# A nanobody against a glutaredoxin family protein

## The starting design

The starting design is a nanobody (VHH) set against a glutaredoxin family protein from Gammaproteobacteria. Both chains are numbered sequentially, with no antibody numbering scheme.

Target: MTREREPSMTTRLIVYERLGCHLCEDMVATLAEWREELDIAIERVDVDRSKELAQRYGLRVPVLVCGDREICHFFLDLEALREVLNESESRKR

Starting nanobody: EVQLVESGGGLVQTGDSLRLSCAASGSLARYPLVAWFRQAPGKQRELVARVDDRGSADYADFAKVRFTISRDTAKQTVYLQMSSLRPEDTAVYYCAVFTPPSEYWGQGTQVTVSS

A model of the two together, with the target as the first chain:
Amino acid sequence: MTREREPSMTTRLIVYERLGCHLCEDMVATLAEWREELDIAIERVDVDRSKELAQRYGLRVPVLVCGDREICHFFLDLEALREVLNESESRKR
Amino acid sequence: EVQLVESGGGLVQTGDSLRLSCAASGSLARYPLVAWFRQAPGKQRELVARVDDRGSADYADFAKVRFTISRDTAKQTVYLQMSSLRPEDTAVYYCAVFTPPSEYWGQGTQVTVSS
Repeated sequence: MTREREPSMTTRLIVYERLGCHLCEDMVATLAEWREELDIAIERVDVDRSKELAQRYGLRVPVLVCGDREICHFFLDLEALREVLNESESRKR
Repeated sequence: EVQLVESGGGLVQTGDSLRLSCAASGSLARYPLVAWFRQAPGKQRELVARVDDRGSADYADFAKVRFTISRDTAKQTVYLQMSSLRPEDTAVYYCAVFTPPSEYWGQGTQVTVSS
């Protein structure tokens, strides 16, 4: 499992998901495999908790977001994620 | 690569039902997500219904009561059963299958609903 890590700039990501969505479960599981390497923290948000979220994201779940930027939907796109993380790193300098 | 061929479209009247079919040239089991989209003239293409490889289906709000997506793994075919059709449902309907990084689309079938 995870061990103590060196302090670093952890990037927060959101996965918009729906109950019973196995594609959502798959995306979260894959992100967990890369958590240490990419230094990311994953927040899971159930879109059915609000009408606005369900309208915006519900049919497209899972949706991976960093800040106000959508990274990918349906399936994890690691290249797109790495690109966003590199941009985030640059802006923090 | 898979080829998808939609059929079952046509000109119908308000209130009619249609069943769209999407025949795949290969195994649909390879695709964790299968969907129907539609595009009306001058509008953006929009998702109508999706079904994953465990049979969980989701629908756009306009389709939730009136449309049903299903797949027949024995026939390698995806269906969209449409009922209570309205003029607003007039569009080209496209079948699509997804397995990252690939997506495959059919050529579309026209559905026209007259008043």

All structures and outcomes here are computed predictions about the interface, not measurements.

The binder's CDR1 and CDR3 meet a hydrophobic patch: Leu33 lies against target Leu23, Phe74 and Phe75, Phe98 against both phenylalanines, and Pro32 and Pro100 against Phe75. Framework Leu47 rests on target Leu59. In CDR2, Arg50 hydrogen-bonds to the backbone of target Leu59 and Val61, Asp52, Asp53 and Arg54 gather around target His22, and Asp58 forms a salt bridge with target Arg18.

Each candidate is built on, and compared with, the best design so far, called the parent.

## p.Pro101Leu

Replacing CDR3 Pro101 with leucine is expected to help. Neither residue touches the target consistently, and binder Leu33 even loses its contact with target Phe75, so the contacts do not explain the gain. Removing proline may relax the loop. Leu101 joins the parent.

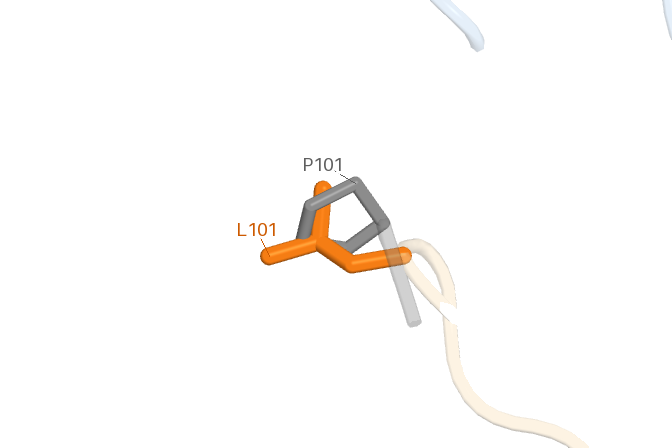
The p.Pro101Leu site, with no target residue near enough to draw; in close-ups, old side chains are gray, new ones orange and target residues blue. Throughout, dashed lines are the polar contacts of just the one model drawn; the text goes by what most predictions agree on, which may be fewer bonds.

## p.Arg50Ser + p.Asp58Glu + p.Phe98Val

This triple substitution is a much poorer predicted binder, and it cannot be placed reliably on the target. Serine lacks the reach of Arg50 toward the target backbone, glutamate lengthens the partner of target Arg18, and valine removes the ring beside target Phe74. Their individual effects cannot be separated.

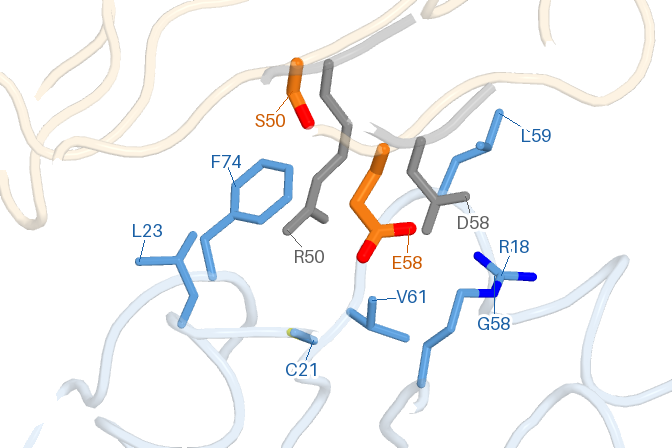
The p.Arg50Ser and p.Asp58Glu substitutions, with target Arg18, Leu59 and Val61.

## p.Leu33Phe

With phenylalanine at CDR1 position 33, predicted affinity decreases sharply. The parent's leucine fits against target Leu23 and Phe74, whereas the candidate has no dependable binding arrangement. Both residues are hydrophobic, so the likely problem is shape: a rigid ring may need more room than this site offers.

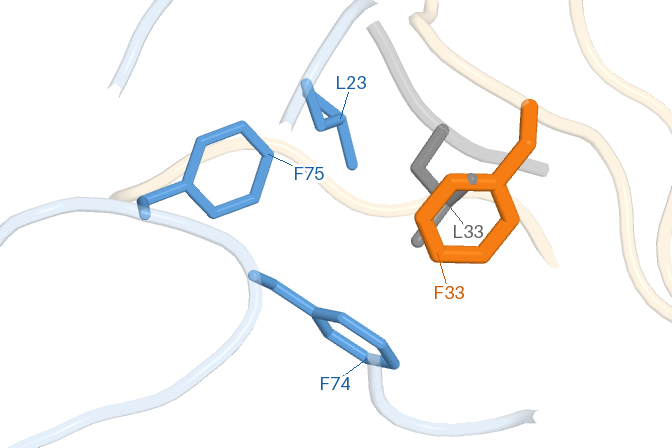
The p.Leu33Phe substitution beside target Leu23, Phe74 and Phe75.

## p.Leu33Ile + p.Arg50Ser + p.Asp52Glu

The predicted effect of these substitutions is strongly negative, and the complex becomes uncertain. Isoleucine moves the branch point of the side chain facing target Leu23 and Phe74, serine removes the arginine that bonds to the target backbone, and glutamate extends the acid beside target His22. Any of them could contribute.

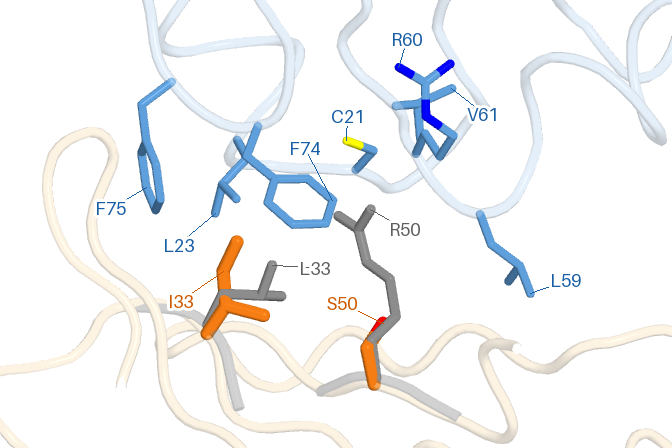
The p.Arg50Ser and p.Leu33Ile substitutions laid onto the parent's pose, with target Leu23, Leu59, Val61 and Phe74.

## p.Arg54Leu

Leucine in place of CDR2 Arg54 is expected to hurt considerably. Both side chains lie against target His22, so no lost contact accounts for it. Arginine's positive charge may suit this exposed spot near the target's acidic Glu25 and Asp26.

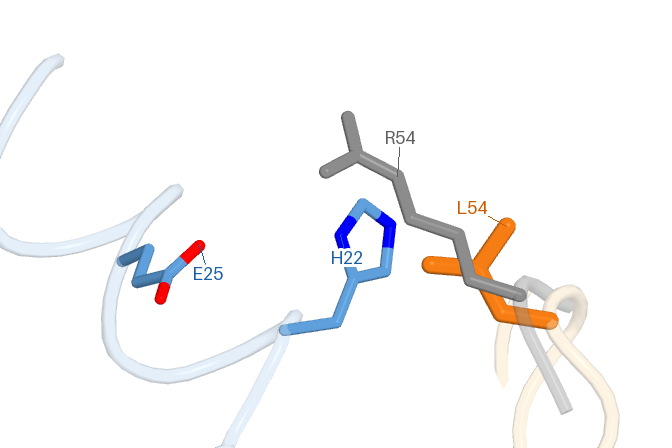
The p.Arg54Leu substitution near target His22 and Glu25.

## p.Asp58Met

Predicted affinity increases when CDR2 Asp58 becomes methionine. The salt bridge with target Arg18 gives way to packing against Arg18, Cys21 and Val61. An exposed salt bridge often earns little, because water already satisfies both charges, and a flexible nonpolar chain probably gains more by covering this surface. Met58 is carried forward.

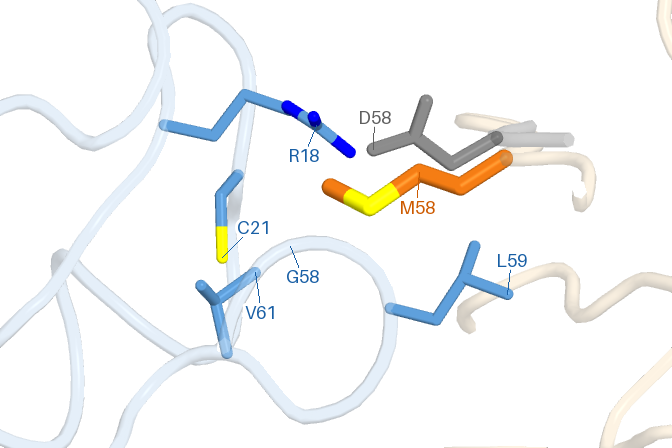
The p.Asp58Met substitution among target Arg18, Cys21 and Val61.

## p.Leu33Phe + p.Tyr59Lys + p.Thr99Val

Together these make a far poorer predicted binder, with no trustworthy placement. In the parent, Tyr59 only grazes target Leu59, and Thr99 only grazes target Phe75. Phe33 is the natural suspect, having had a similar effect alone, although the other substitutions may add to it.

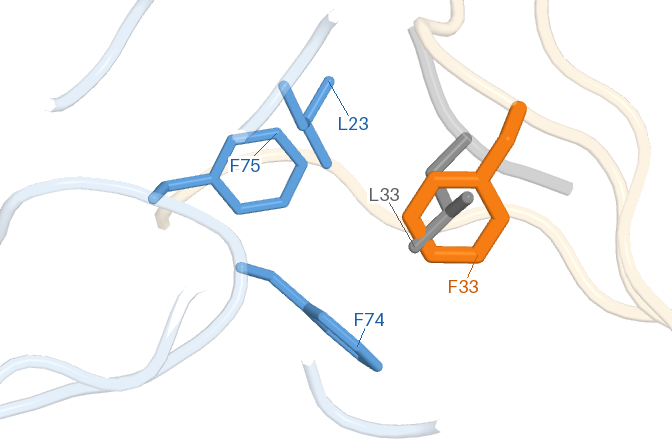
The p.Leu33Phe substitution with target Leu23, Phe74 and Phe75.

## p.Asp52Leu + p.Phe98Asp + p.Thr99Asn

Here predicted affinity decreases greatly, and the nanobody sits differently. Position 52 moves from the edge of target His22 and Leu23 to brush Thr30 and Leu76. Asp98 meets target Leu78 and forms a salt bridge with Arg82, while Asn99 lies against Trp34 and makes a backbone hydrogen bond with Arg82.

These new contacts evidently do not repay what is lost. Swapping the ring beside target Phe74 and Phe75 for a charge is a plausible cause, but that change is not isolated.

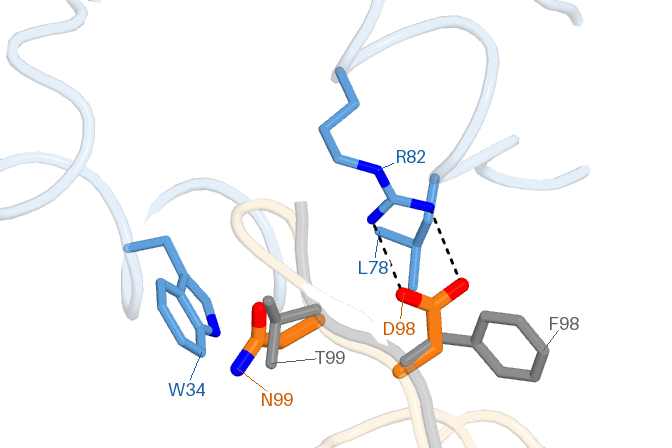
The p.Phe98Asp and p.Thr99Asn substitutions, with the old binder laid onto the new pose near target Trp34, Leu78 and Arg82.

## p.Arg50Lys

Exchanging CDR2 Arg50 for lysine is expected to hurt badly, leaving the binding arrangement unresolved. Lysine keeps the charge but lacks the flat guanidinium group, whose spread of donors lets arginine bond to the backbone at both target Leu59 and Val61. That geometry seems to matter beyond charge alone.

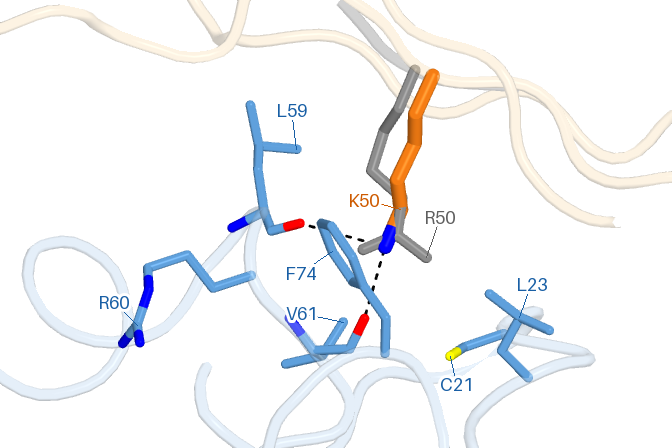
The p.Arg50Lys substitution facing target Leu59, Arg60 and Val61.

## p.Arg50Phe

Phenylalanine at position 50 has a large negative predicted effect. Its ring settles against target Phe74 but cannot make arginine's backbone hydrogen bonds. Binder Leu33 regains target Phe75 and Arg54 gains a salt bridge with target Asp26, yet these apparently fall well short of compensating.

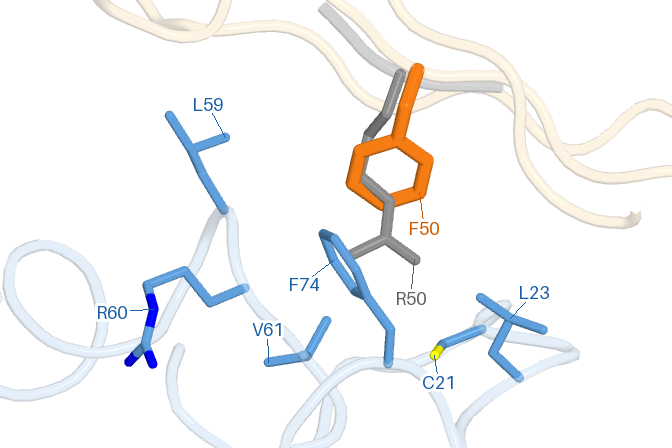
The p.Arg50Phe substitution with target Leu59, Val61 and Phe74.

## p.Tyr59Phe

Changing CDR2 Tyr59 to phenylalanine leaves predicted affinity essentially unchanged. Either ring makes only glancing contact with target Leu59, which suggests that the hydroxyl does little here. The parent keeps tyrosine.

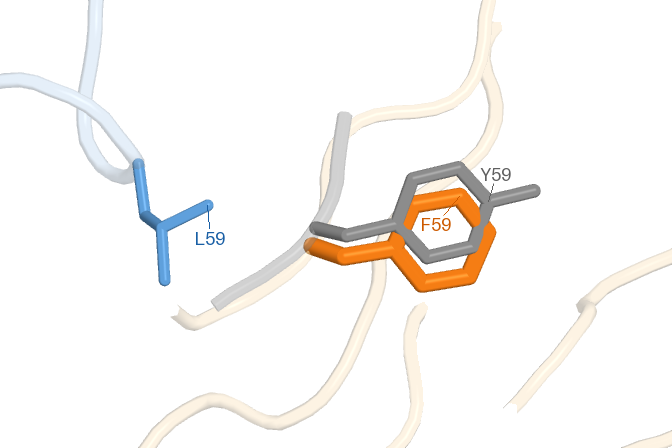
The p.Tyr59Phe substitution next to target Leu59.

## p.Arg50Val

With valine at position 50, the candidate is a much poorer predicted binder and finds no reliable seat. Short and nonpolar, valine cannot bond to the backbone of target Leu59 and Val61. As with lysine and phenylalanine, losing arginine's donor pattern is the likeliest explanation.

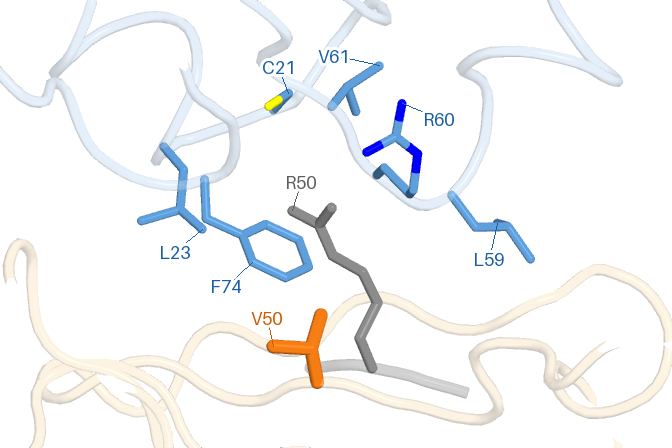
The p.Arg50Val substitution opposite target Leu59, Arg60 and Val61.

## p.Leu33Tyr

Predicted affinity decreases steeply with tyrosine at position 33, and the placement is again uncertain. Tyrosine brings a ring and a polar hydroxyl to the spot where leucine meets target Leu23 and Phe74. Taken with Phe33, this suggests too little space for an aromatic side chain.

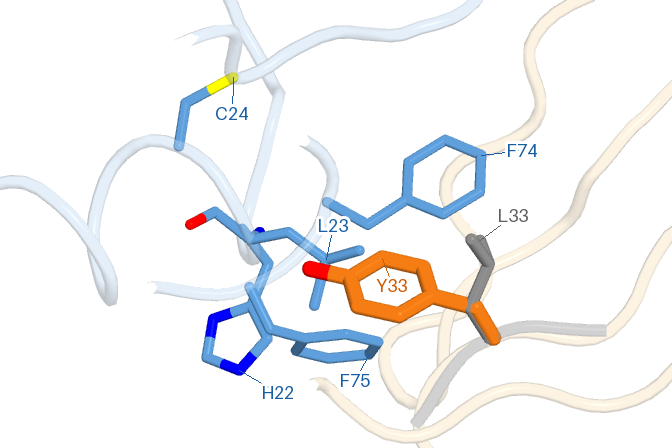
The p.Leu33Tyr variant laid onto the parent's pose, near target Leu23, Phe74 and Phe75.

## p.Val34Ala + p.Ala57Thr + p.Thr99Ser

The predicted effect of this combination is positive. Binder positions 34 and 57 have no consistent target contact before or after, and Ser99 skims target Phe75 much as threonine does. Elsewhere, binder Arg54 gains a salt bridge with target Asp26, perhaps through a small shift of the loops. No single substitution can be credited, and all three enter the parent.

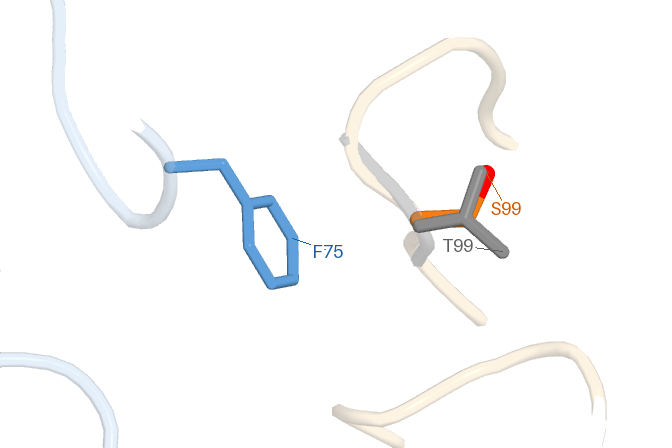
The p.Thr99Ser substitution beside target Phe75.

## p.Met58Ala

Trimming Met58 to alanine is expected to hurt substantially. Packing against target Arg18, Cys21 and Val61 shrinks to a faint touch on Leu59, and binder Arg54 loses its salt bridge with target Asp26. This supports the idea that methionine helps by filling space, beyond simply removing aspartate's charge.

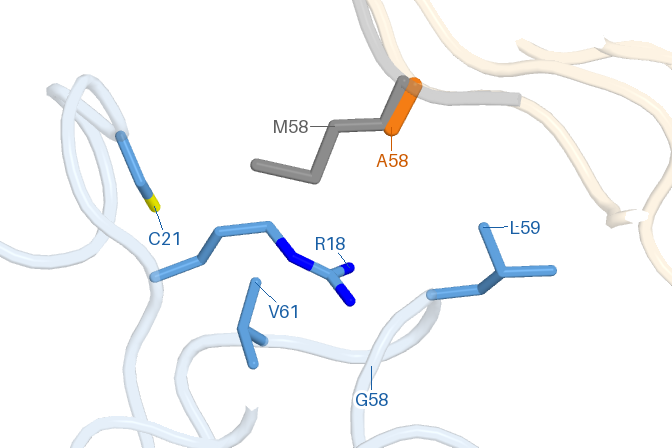
The p.Met58Ala substitution with target Arg18, Cys21, Leu59 and Val61.

## p.Arg50Phe in the Ala34, Thr57, Ser99 parent

In this background, phenylalanine at position 50 makes a far poorer predicted binder. The backbone hydrogen bonds vanish, and the ring only brushes target Leu59, Val61 and Phe74. Other contacts also loosen: binder Asp52 with target His22, Met58 with Cys21, and Phe98 with Phe74. Arg50 may therefore help seat the whole interface.

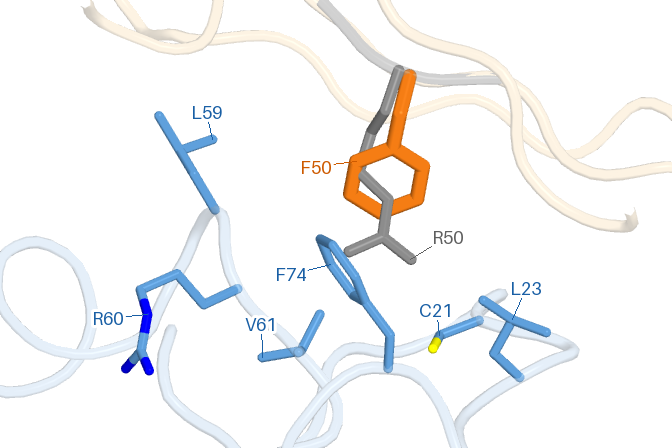
The p.Arg50Phe substitution near target Leu59, Val61 and Phe74.

## The final design

The best design carries p.Val34Ala + p.Ala57Thr + p.Asp58Met + p.Thr99Ser + p.Pro101Leu. It is a far better predicted binder than the start, and its interface is modelled with confidence.

Final nanobody: EVQLVESGGGLVQTGDSLRLSCAASGSLARYPLAAWFRQAPGKQRELVARVDDRGSTMYADFAKVRFTISRDTAKQTVYLQMSSLRPEDTAVYYCAVFSPLSEYWGQGTQVTVSS

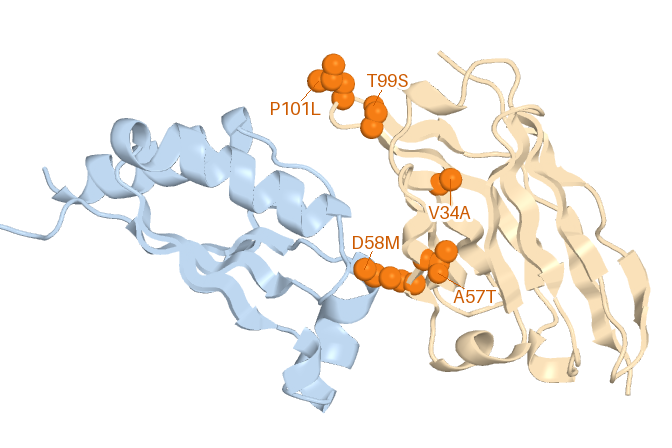
The final complex, with the target pale blue, the binder pale orange and side chains that differ from the start as orange spheres.

## What this target wants from a binder

The predictions favor arginine at binder position 50, bonded to the backbone of target Leu59 and Val61, and a long nonpolar side chain such as methionine at 58, covering target Arg18, Cys21 and Val61. They favor leucine at 33 against target Leu23 and Phe74. Phe98, Pro32 and Pro100 complete the cover of that hydrophobic patch and Leu47 meets target Leu59, though none of these is varied alone.

Around target His22, the favored design stays polar: Asp52 hydrogen-bonds to the histidine, Arg54 pairs with target Asp26, and Ser56 bonds to the backbone of target Gly20. Binder position 59 accepts tyrosine or phenylalanine, and residues with little direct contact, such as 101, can still offer predicted gains.

The predictions argue against replacing Arg50, even with lysine, and against aromatic rings at 33, leucine at 54 and alanine at 58.